# A minibinder against 2'-deoxynucleoside 5'-phosphate N-hydrolase 1

The target, 2'-deoxynucleoside 5'-phosphate N-hydrolase 1 from Bacteria candidate phyla, or possibly one domain of it: MKIYISHSTHADYENNLYQVLRNSELNNKYEIFLPHEQSVAPVSSKDYIKQCDLVVAEVSYPATGQGIELGWANVFETPIVCVFKKGAKTARSLQIVSTDFIEYESGADLVQKLAAYLSSYK

The starting minibinder, 84 residues long: HDLLEDLEGMDDDEVIEFMIRVLEDLGINAEEEEYDDEDEADLVWLLIFYLVAEEDGNDRKARRILRYFLQEVERKREEREREQ

Structure prediction before any mutation:
């Protein structure tokens, strides 16, 4: 199962998202693509999103680049699950591209809820 | 004046210019890379979703996005009227 991680570069995604995912059990169970990880960049994000099984979108910090990625997933009909920090105000437009929203309180909580979501994923 | 009638007579570029002018009228800068306010991100992301759908030739999704954009604009304008 191939998963594209969409997120804003506004926040500290290295510590709060990338390390959390790479140090978790999810890293061994799924093929997780982290688009800004150490110049993995020769892969087209558009082409990856078209071919991947799921986009996990961290949407606590909206940015233009993430909107483009979500727009691609929407037209390719690649499923999107949105994850957001407790208390974050998220854009209402996300409802046009996704029906699945997961609120998390910590990195450990994010991993636990994603693991549960992915284990039941069809 | 009915916004839906205006849009039916427009090509893709005219629709995009209309959406940009609406954002400017609401005080939203569509050219910023980051948004602190989810309401600004909401409308800017709908413009982006529309642009991506039109580039892909997905007229059905582009039309759905445009209708949602108009609904959100109407909601924002009503909020401003109540605050005056």
């Amino acid at each position: 199962m191939k998963i594209y991680i969409s997120h804003s570069t506004h926040a500290d995604y290295e510590n709060n998202l990338y390390q959390v995912l790479r140090n978790s059990e999810l890293n061994n169970k799924y093929e997780i693509f982290l688009p800004h990880e150490q110049s993995v960049a020769p892969v087209s994000s558009k082409d990856y999103i078209k071919q991947c099984d799921l986009v996990v979108a961290e949407v606590s910090y909206p940015a233009t680049g993430q909107g483009i990625e979500l727009g691609w997933a929407n037209v390719f009909e690649t499923p999107i699950v949105c994850v957001f920090k407790k208390g974050a105000k998220t854009a209402r437009s996300l409802q046009i591209v996704s029906t699945d929203f997961i609120e998390y309180e910590s990195g450990a909580d994010l991993v636990q809820k994603l693991a549960a979501y992915l284990s039941s994923y069809k | 004046h009915d916004l839906l009638e205006d849009l039916e007579g427009m090509d893709d570029d005219e629709v995009i210019e209309f959406m940009i002018r609406v954002l400017e009228d609401l005080g939203i800068n569509a050219e910023e890379e980051e948004y602190d306010d989810e309401d600004e991100a909401d409308l800017v992301w709908l413009l982006i979703f529309y642009l991506v759908a039109e580039e892909d030739g997905n007229d059905r999704k582009a039309r759905r996005i445009l209708r949602y954009f108009l609904q959100e604009v109407e909601r924002k304008r009503e909020e401003r009227e109540r605050e005056q």

The site comprises two helical stretches of the target, Thr64 to Val75 and Arg92 to Val97, and nearby loop residues, including His10, Pro62 and Lys89. The binder lays its helix 3 across this surface, flanked by the preceding loop and helix 4. Every structure and binding effect described here is a computed prediction, not a measurement.

## Helix 3 and the surrounding scaffold

The first candidate changes phenylalanine 49 to tryptophan, in the binder's helix 3, and predicted affinity stays about the same. Phe49 rests against the target's Gly67, Leu70, Gly71, Ser93, Ile96 and Val97. Tryptophan hydrogen-bonds to the Gly67 backbone and reaches Leu94, but gives up Ile96. These changes may offset each other, and the starting design remains the running best.

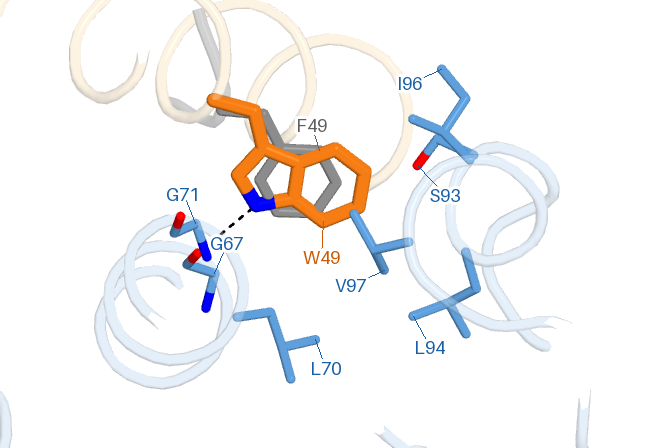
Phenylalanine 49 to tryptophan near the target's Gly67, Leu94 and Ile96, with the old side chain gray, the new one orange and target residues blue. The close-ups each come from a single predicted structure, whose polar contacts are dashed; some don't hold up in repeat predictions, and the text doesn't count them.

With aspartate 42 to serine, phenylalanine 49 to tyrosine and alanine 53 to threonine, all in helix 3, predicted engagement fades sharply. Asp42 originally hydrogen-bonds to the target's Ser93, Phe49 lies between the target's helices, and Ala53 grazes its Val75. The variant cannot be placed on the target with confidence, so contacts do not show which swap is responsible.

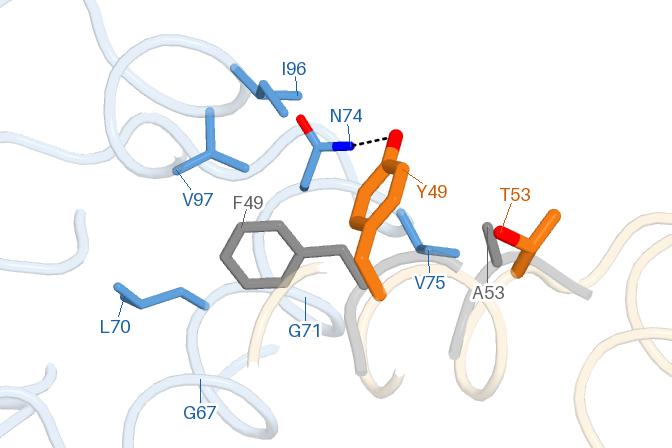
Phenylalanine 49 to tyrosine and alanine 53 to threonine, with the target's Leu70, Val75 and Val97.

Isoleucine 16 to lysine, in helix 2, looks like a wash for predicted binding. Neither side chain makes steady contact with the target, which probably explains the indifference. The swap is not kept.

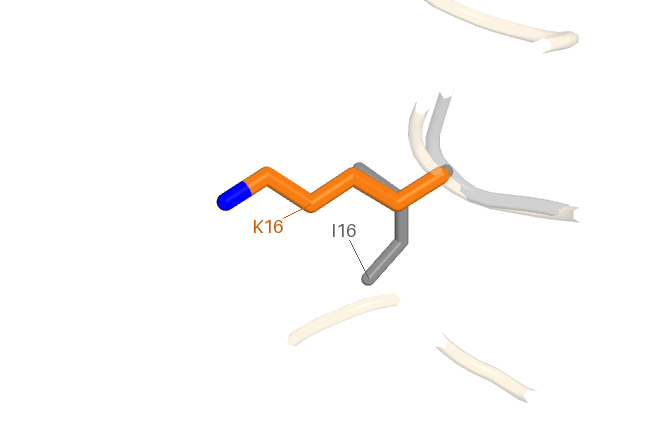
Isoleucine 16 to lysine, with no target residue close enough to draw.

For aspartate 36 to glutamate, alanine 53 to serine and tyrosine 68 to aspartate, modelled binding seems weaker than for the running best. Loop position 36 stays clear of the target, and position 53 still only brushes its Val75. In helix 4, Asp68 still touches the target's Ile96 but lacks the tyrosine's hydrogen bond to the Arg92 backbone. The binder's Arg64 also loses its bond to the Ile96 backbone. A loosened helix 4 is a plausible cause, though no swap is isolated.

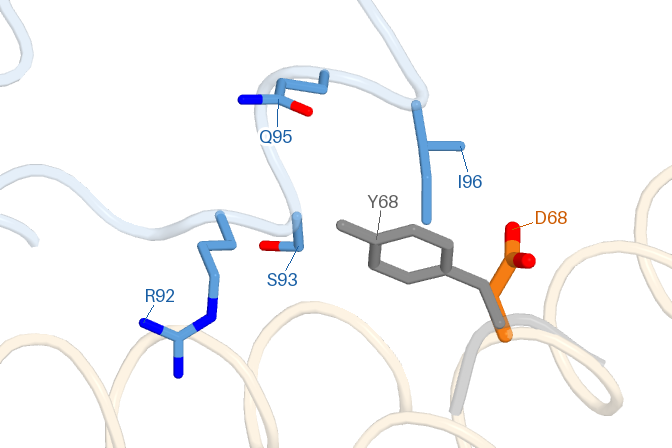
Tyrosine 68 to aspartate, with the target's Arg92 and Ile96.

Glutamate 8 to methionine, aspartate 12 to methionine and phenylalanine 49 to tryptophan together bring a predicted affinity gain. Trp49 again bonds to the target's Gly67 backbone and reaches Leu94, while the binder's Tyr35 gains contacts with the target's Ala63 and Thr64. Positions 8 and 12, in helices 1 and 2, have no steady target contact before or after. Since tryptophan alone is neutral, the contacts do not fully explain the gain. All three swaps enter the running best.

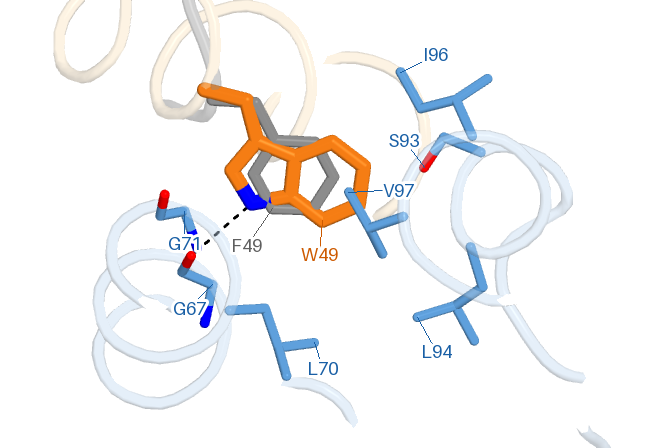
Phenylalanine 49 to tryptophan, with the target's Gly67, Leu70 and Leu94.

For tryptophan 49 to lysine, the computed verdict is strongly destabilizing for binding. No reliable placement on the target emerges. A flexible, charged chain is presumably a poor substitute for a ring among the target's Leu70, Leu94 and Val97, where burying a charge would be costly.

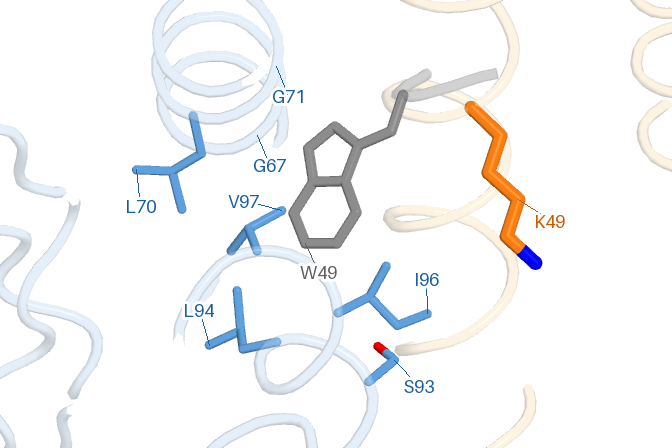
Tryptophan 49 to lysine, with the target's Leu70, Leu94 and Val97.

Changing tryptophan 45 to aspartate, one turn earlier in helix 3, greatly lowers predicted affinity. Trp45 covers the target's Pro62, Gln66, Gly67, Leu70, Ala91 and Leu94 and hydrogen-bonds to the Ala63 backbone. Aspartate offers only a hydrogen bond to the target's Ser93, and the binder's Tyr35 loses contacts too. The short carboxylate probably leaves a largely nonpolar pocket unfilled.

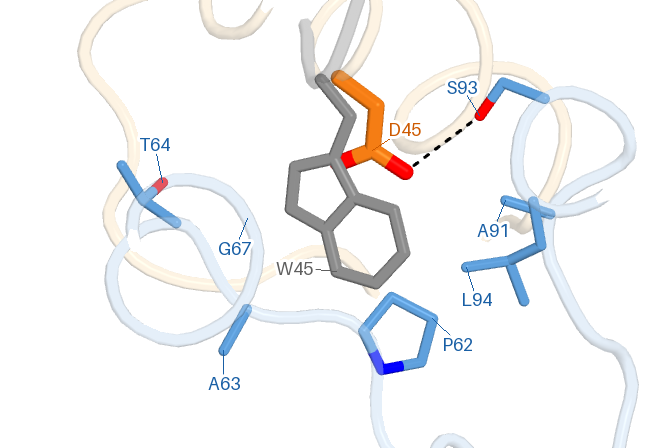
Tryptophan 45 to aspartate, with the target's Pro62, Ala63, Ser93 and Leu94.

## The loop and the aromatic core

With tyrosine 35 to histidine, glutamate 38 to arginine and aspartate 56 to asparagine, engagement is expected to fade. In the binder's loop, Tyr35 lies against the target's Pro62, Ala63 and Thr64 and hydrogen-bonds to Thr64; histidine merely skims Pro62 and Thr64. In helix 3, Arg38 loses the target's Thr90 and sets a positive charge beside its Lys89, while Asn56 keeps the contact with its Val75. Lost loop packing and charge repulsion are both possible causes.

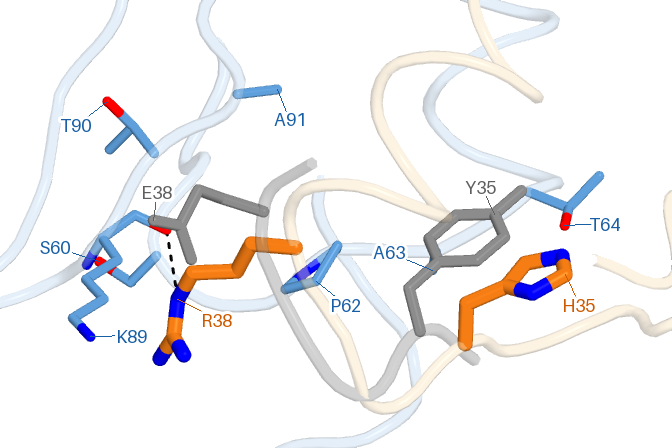
Glutamate 38 to arginine and tyrosine 35 to histidine, with the target's Pro62, Thr64 and Lys89.

The candidate combining tyrosine 35 to histidine, glutamate 38 to tyrosine and aspartate 42 to histidine looks like a large step backward in predicted binding. Tyr38 adds hydrogen bonds to the backbone of the target's Ser60 and Lys89, and His42 adds contact with its Ala91. However, His35 only grazes the target's Thr64, and the binder's Trp49 loses touch with the target's Leu94. The bulkier residues at 38 and 42 may unseat helix 3, but the swaps cannot be separated.

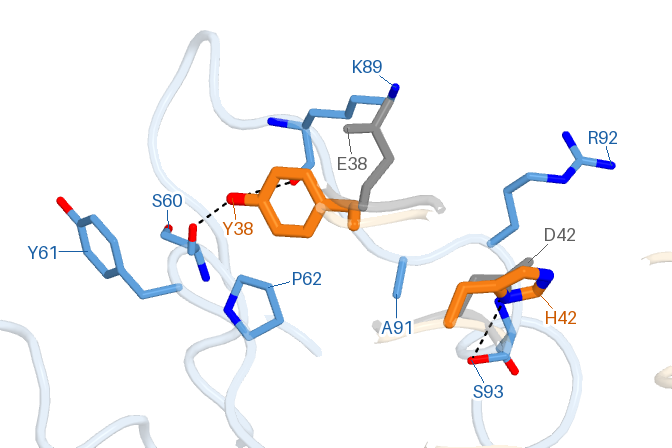
Glutamate 38 to tyrosine and aspartate 42 to histidine, with the target's Ser60, Lys89 and Ser93.

For tryptophan 49 to leucine, predicted binding seems far weaker than for the running best. Of the tryptophan's partners on the target, leucine retains only Val97, and the bond to the Gly67 backbone disappears. Being nonpolar is apparently not enough. Phenylalanine and tryptophan both span this patch, which suggests it needs a broad ring.

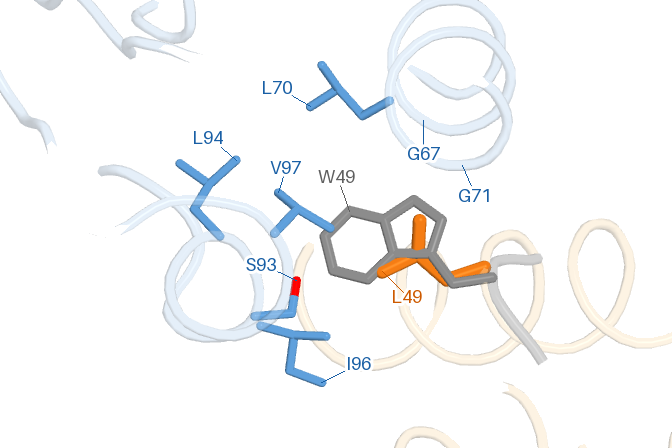
Tryptophan 49 to leucine, with the target's Gly67, Leu70 and Val97.

Glutamate 34 to serine, in the loop, leaves predicted affinity roughly at parity. Serine still touches the target's His10 but drops the glutamate's hydrogen bond to it. That bond, at the rim of the site, seems to contribute little. The running best keeps Glu34.

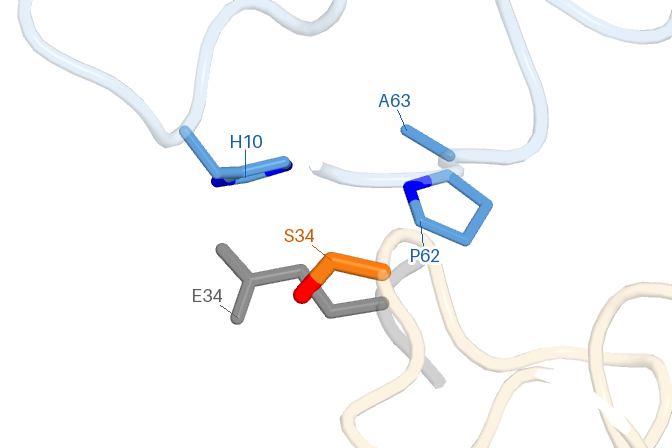
Glutamate 34 to serine, with the target's His10, Pro62 and Ala63.

For glutamate 33 to valine, glutamate 34 to glycine and tryptophan 45 to aspartate, the modelled verdict is destabilizing for binding. The binder's positions 32 and 33 lose their backbone hydrogen bonds to the target's Thr64, and Gly34 lets go of its His10. Asp45 only brushes the target's Gly67, Ala91 and Ser93. Losing Trp45 could account for the decline, since that swap is unfavorable alone.

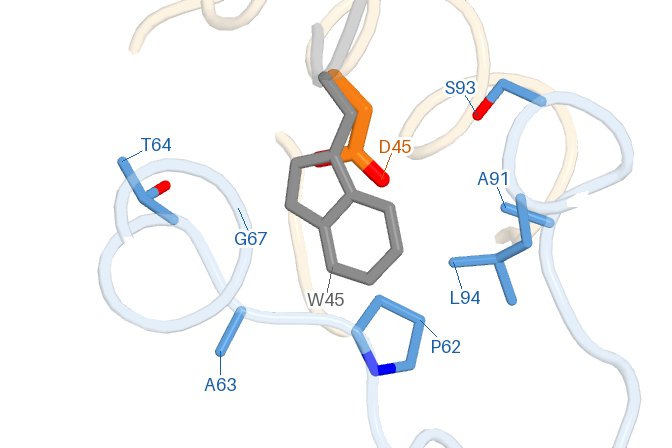
Tryptophan 45 to aspartate, with the target's Gly67, Ala91 and Ser93.

## Along the face of helix 3

Changing aspartate 42 to serine on its own raises predicted affinity. Serine preserves the hydrogen bonds to the target's Ser93 and packs against Ala91 instead of Arg92 and Ser93. The binder's Leu46 also reaches the target's Ile96. A small, neutral hydroxyl may fit more snugly and cost less to shield from water than a carboxylate. The earlier decline with this serine therefore likely reflects its companion swaps or the different background. Ser42 joins the running best.

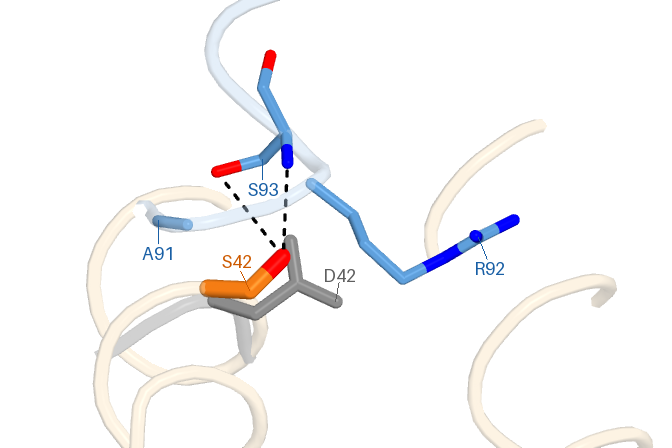
Aspartate 42 to serine, with the target's Ala91, Arg92 and Ser93.

With isoleucine 16 to lysine, aspartate 36 to glycine and aspartate 56 to alanine, predicted engagement remains about steady. Positions 16 and 36 stay off the target, and alanine touches its Val75 as aspartate does. The salt bridge from the binder's Lys61 to the target's Glu77 disappears, suggesting that it is dispensable here. None of these swaps is carried forward.

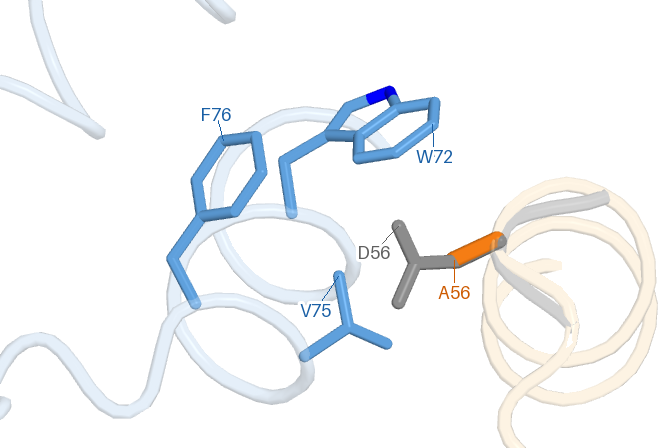
Aspartate 56 to alanine, with the target's Trp72, Val75 and Phe76.

Tryptophan 45 to aspartate, now alongside Ser42, looks like a step backward in predicted binding. The ring's broad packing again gives way to a hydrogen bond with the target's Ser93. The binder's Ser42 loses bonds to that same residue, and its Leu46 leaves the target's Ile96, so the tryptophan may also help position its neighbors.

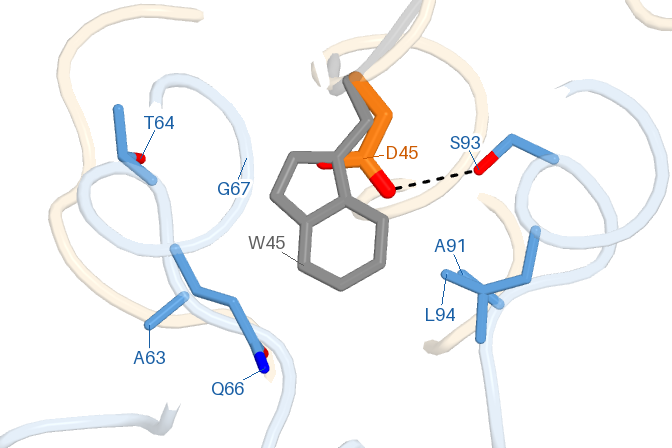
Tryptophan 45 to aspartate, with the target's Ala63, Ser93 and Leu94.

For tyrosine 35 to glycine, glutamate 38 to valine and tryptophan 45 to aspartate, computed binding seems far weaker than for the running best. Tyr35 only skims the target in this background, and glycine has no steady contact. Val38 keeps the glutamate's contacts with the target's Lys89 and Thr90. Asp45 again bonds to the target's Ser93 without replacing the ring's packing, probably the main loss, though the other swaps may add to it.

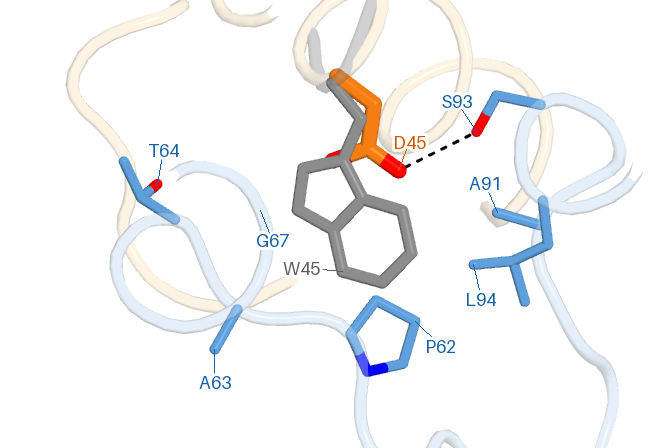
Tryptophan 45 to aspartate, with the target's Pro62, Ala91 and Ser93.

## What the target wants

The best design overall carries Met8, Met12, Ser42 and Trp49. It has a confidently modelled interface and is predicted to bind far better than the starting design.

Its sequence: HDLLEDLMGMDMDEVIEFMIRVLEDLGINAEEEEYDDEDEASLVWLLIWYLVAEEDGNDRKARRILRYFLQEVERKREEREREQ

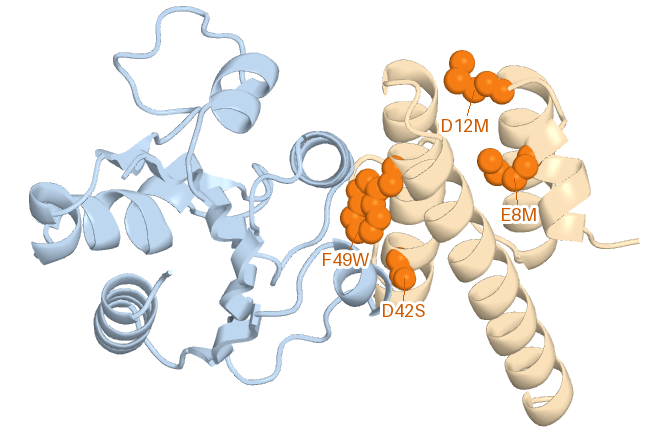
The whole final complex, with the target pale blue, the binder pale orange and side chains that differ from the start as orange spheres.

The predictions favor two large aromatic side chains on the binder's helix 3. Trp45 fills the pocket between the target's Pro62 and Leu94, while tryptophan or phenylalanine at 49 spans Leu70, Gly71 and Val97. Position 42 favors a small hydrogen-bonding partner for the target's Ser93, with serine ahead of aspartate.

The binder's Tyr35, Glu38 and Tyr68 seem worth retaining, though they are changed only in combinations. Its positions 16, 34, 36 and 56 tolerate at least some substitutions. Above all, the predictions argue against aspartate at 45 and lysine or leucine at 49, each of which sacrifices a broad ring at the center of the interface.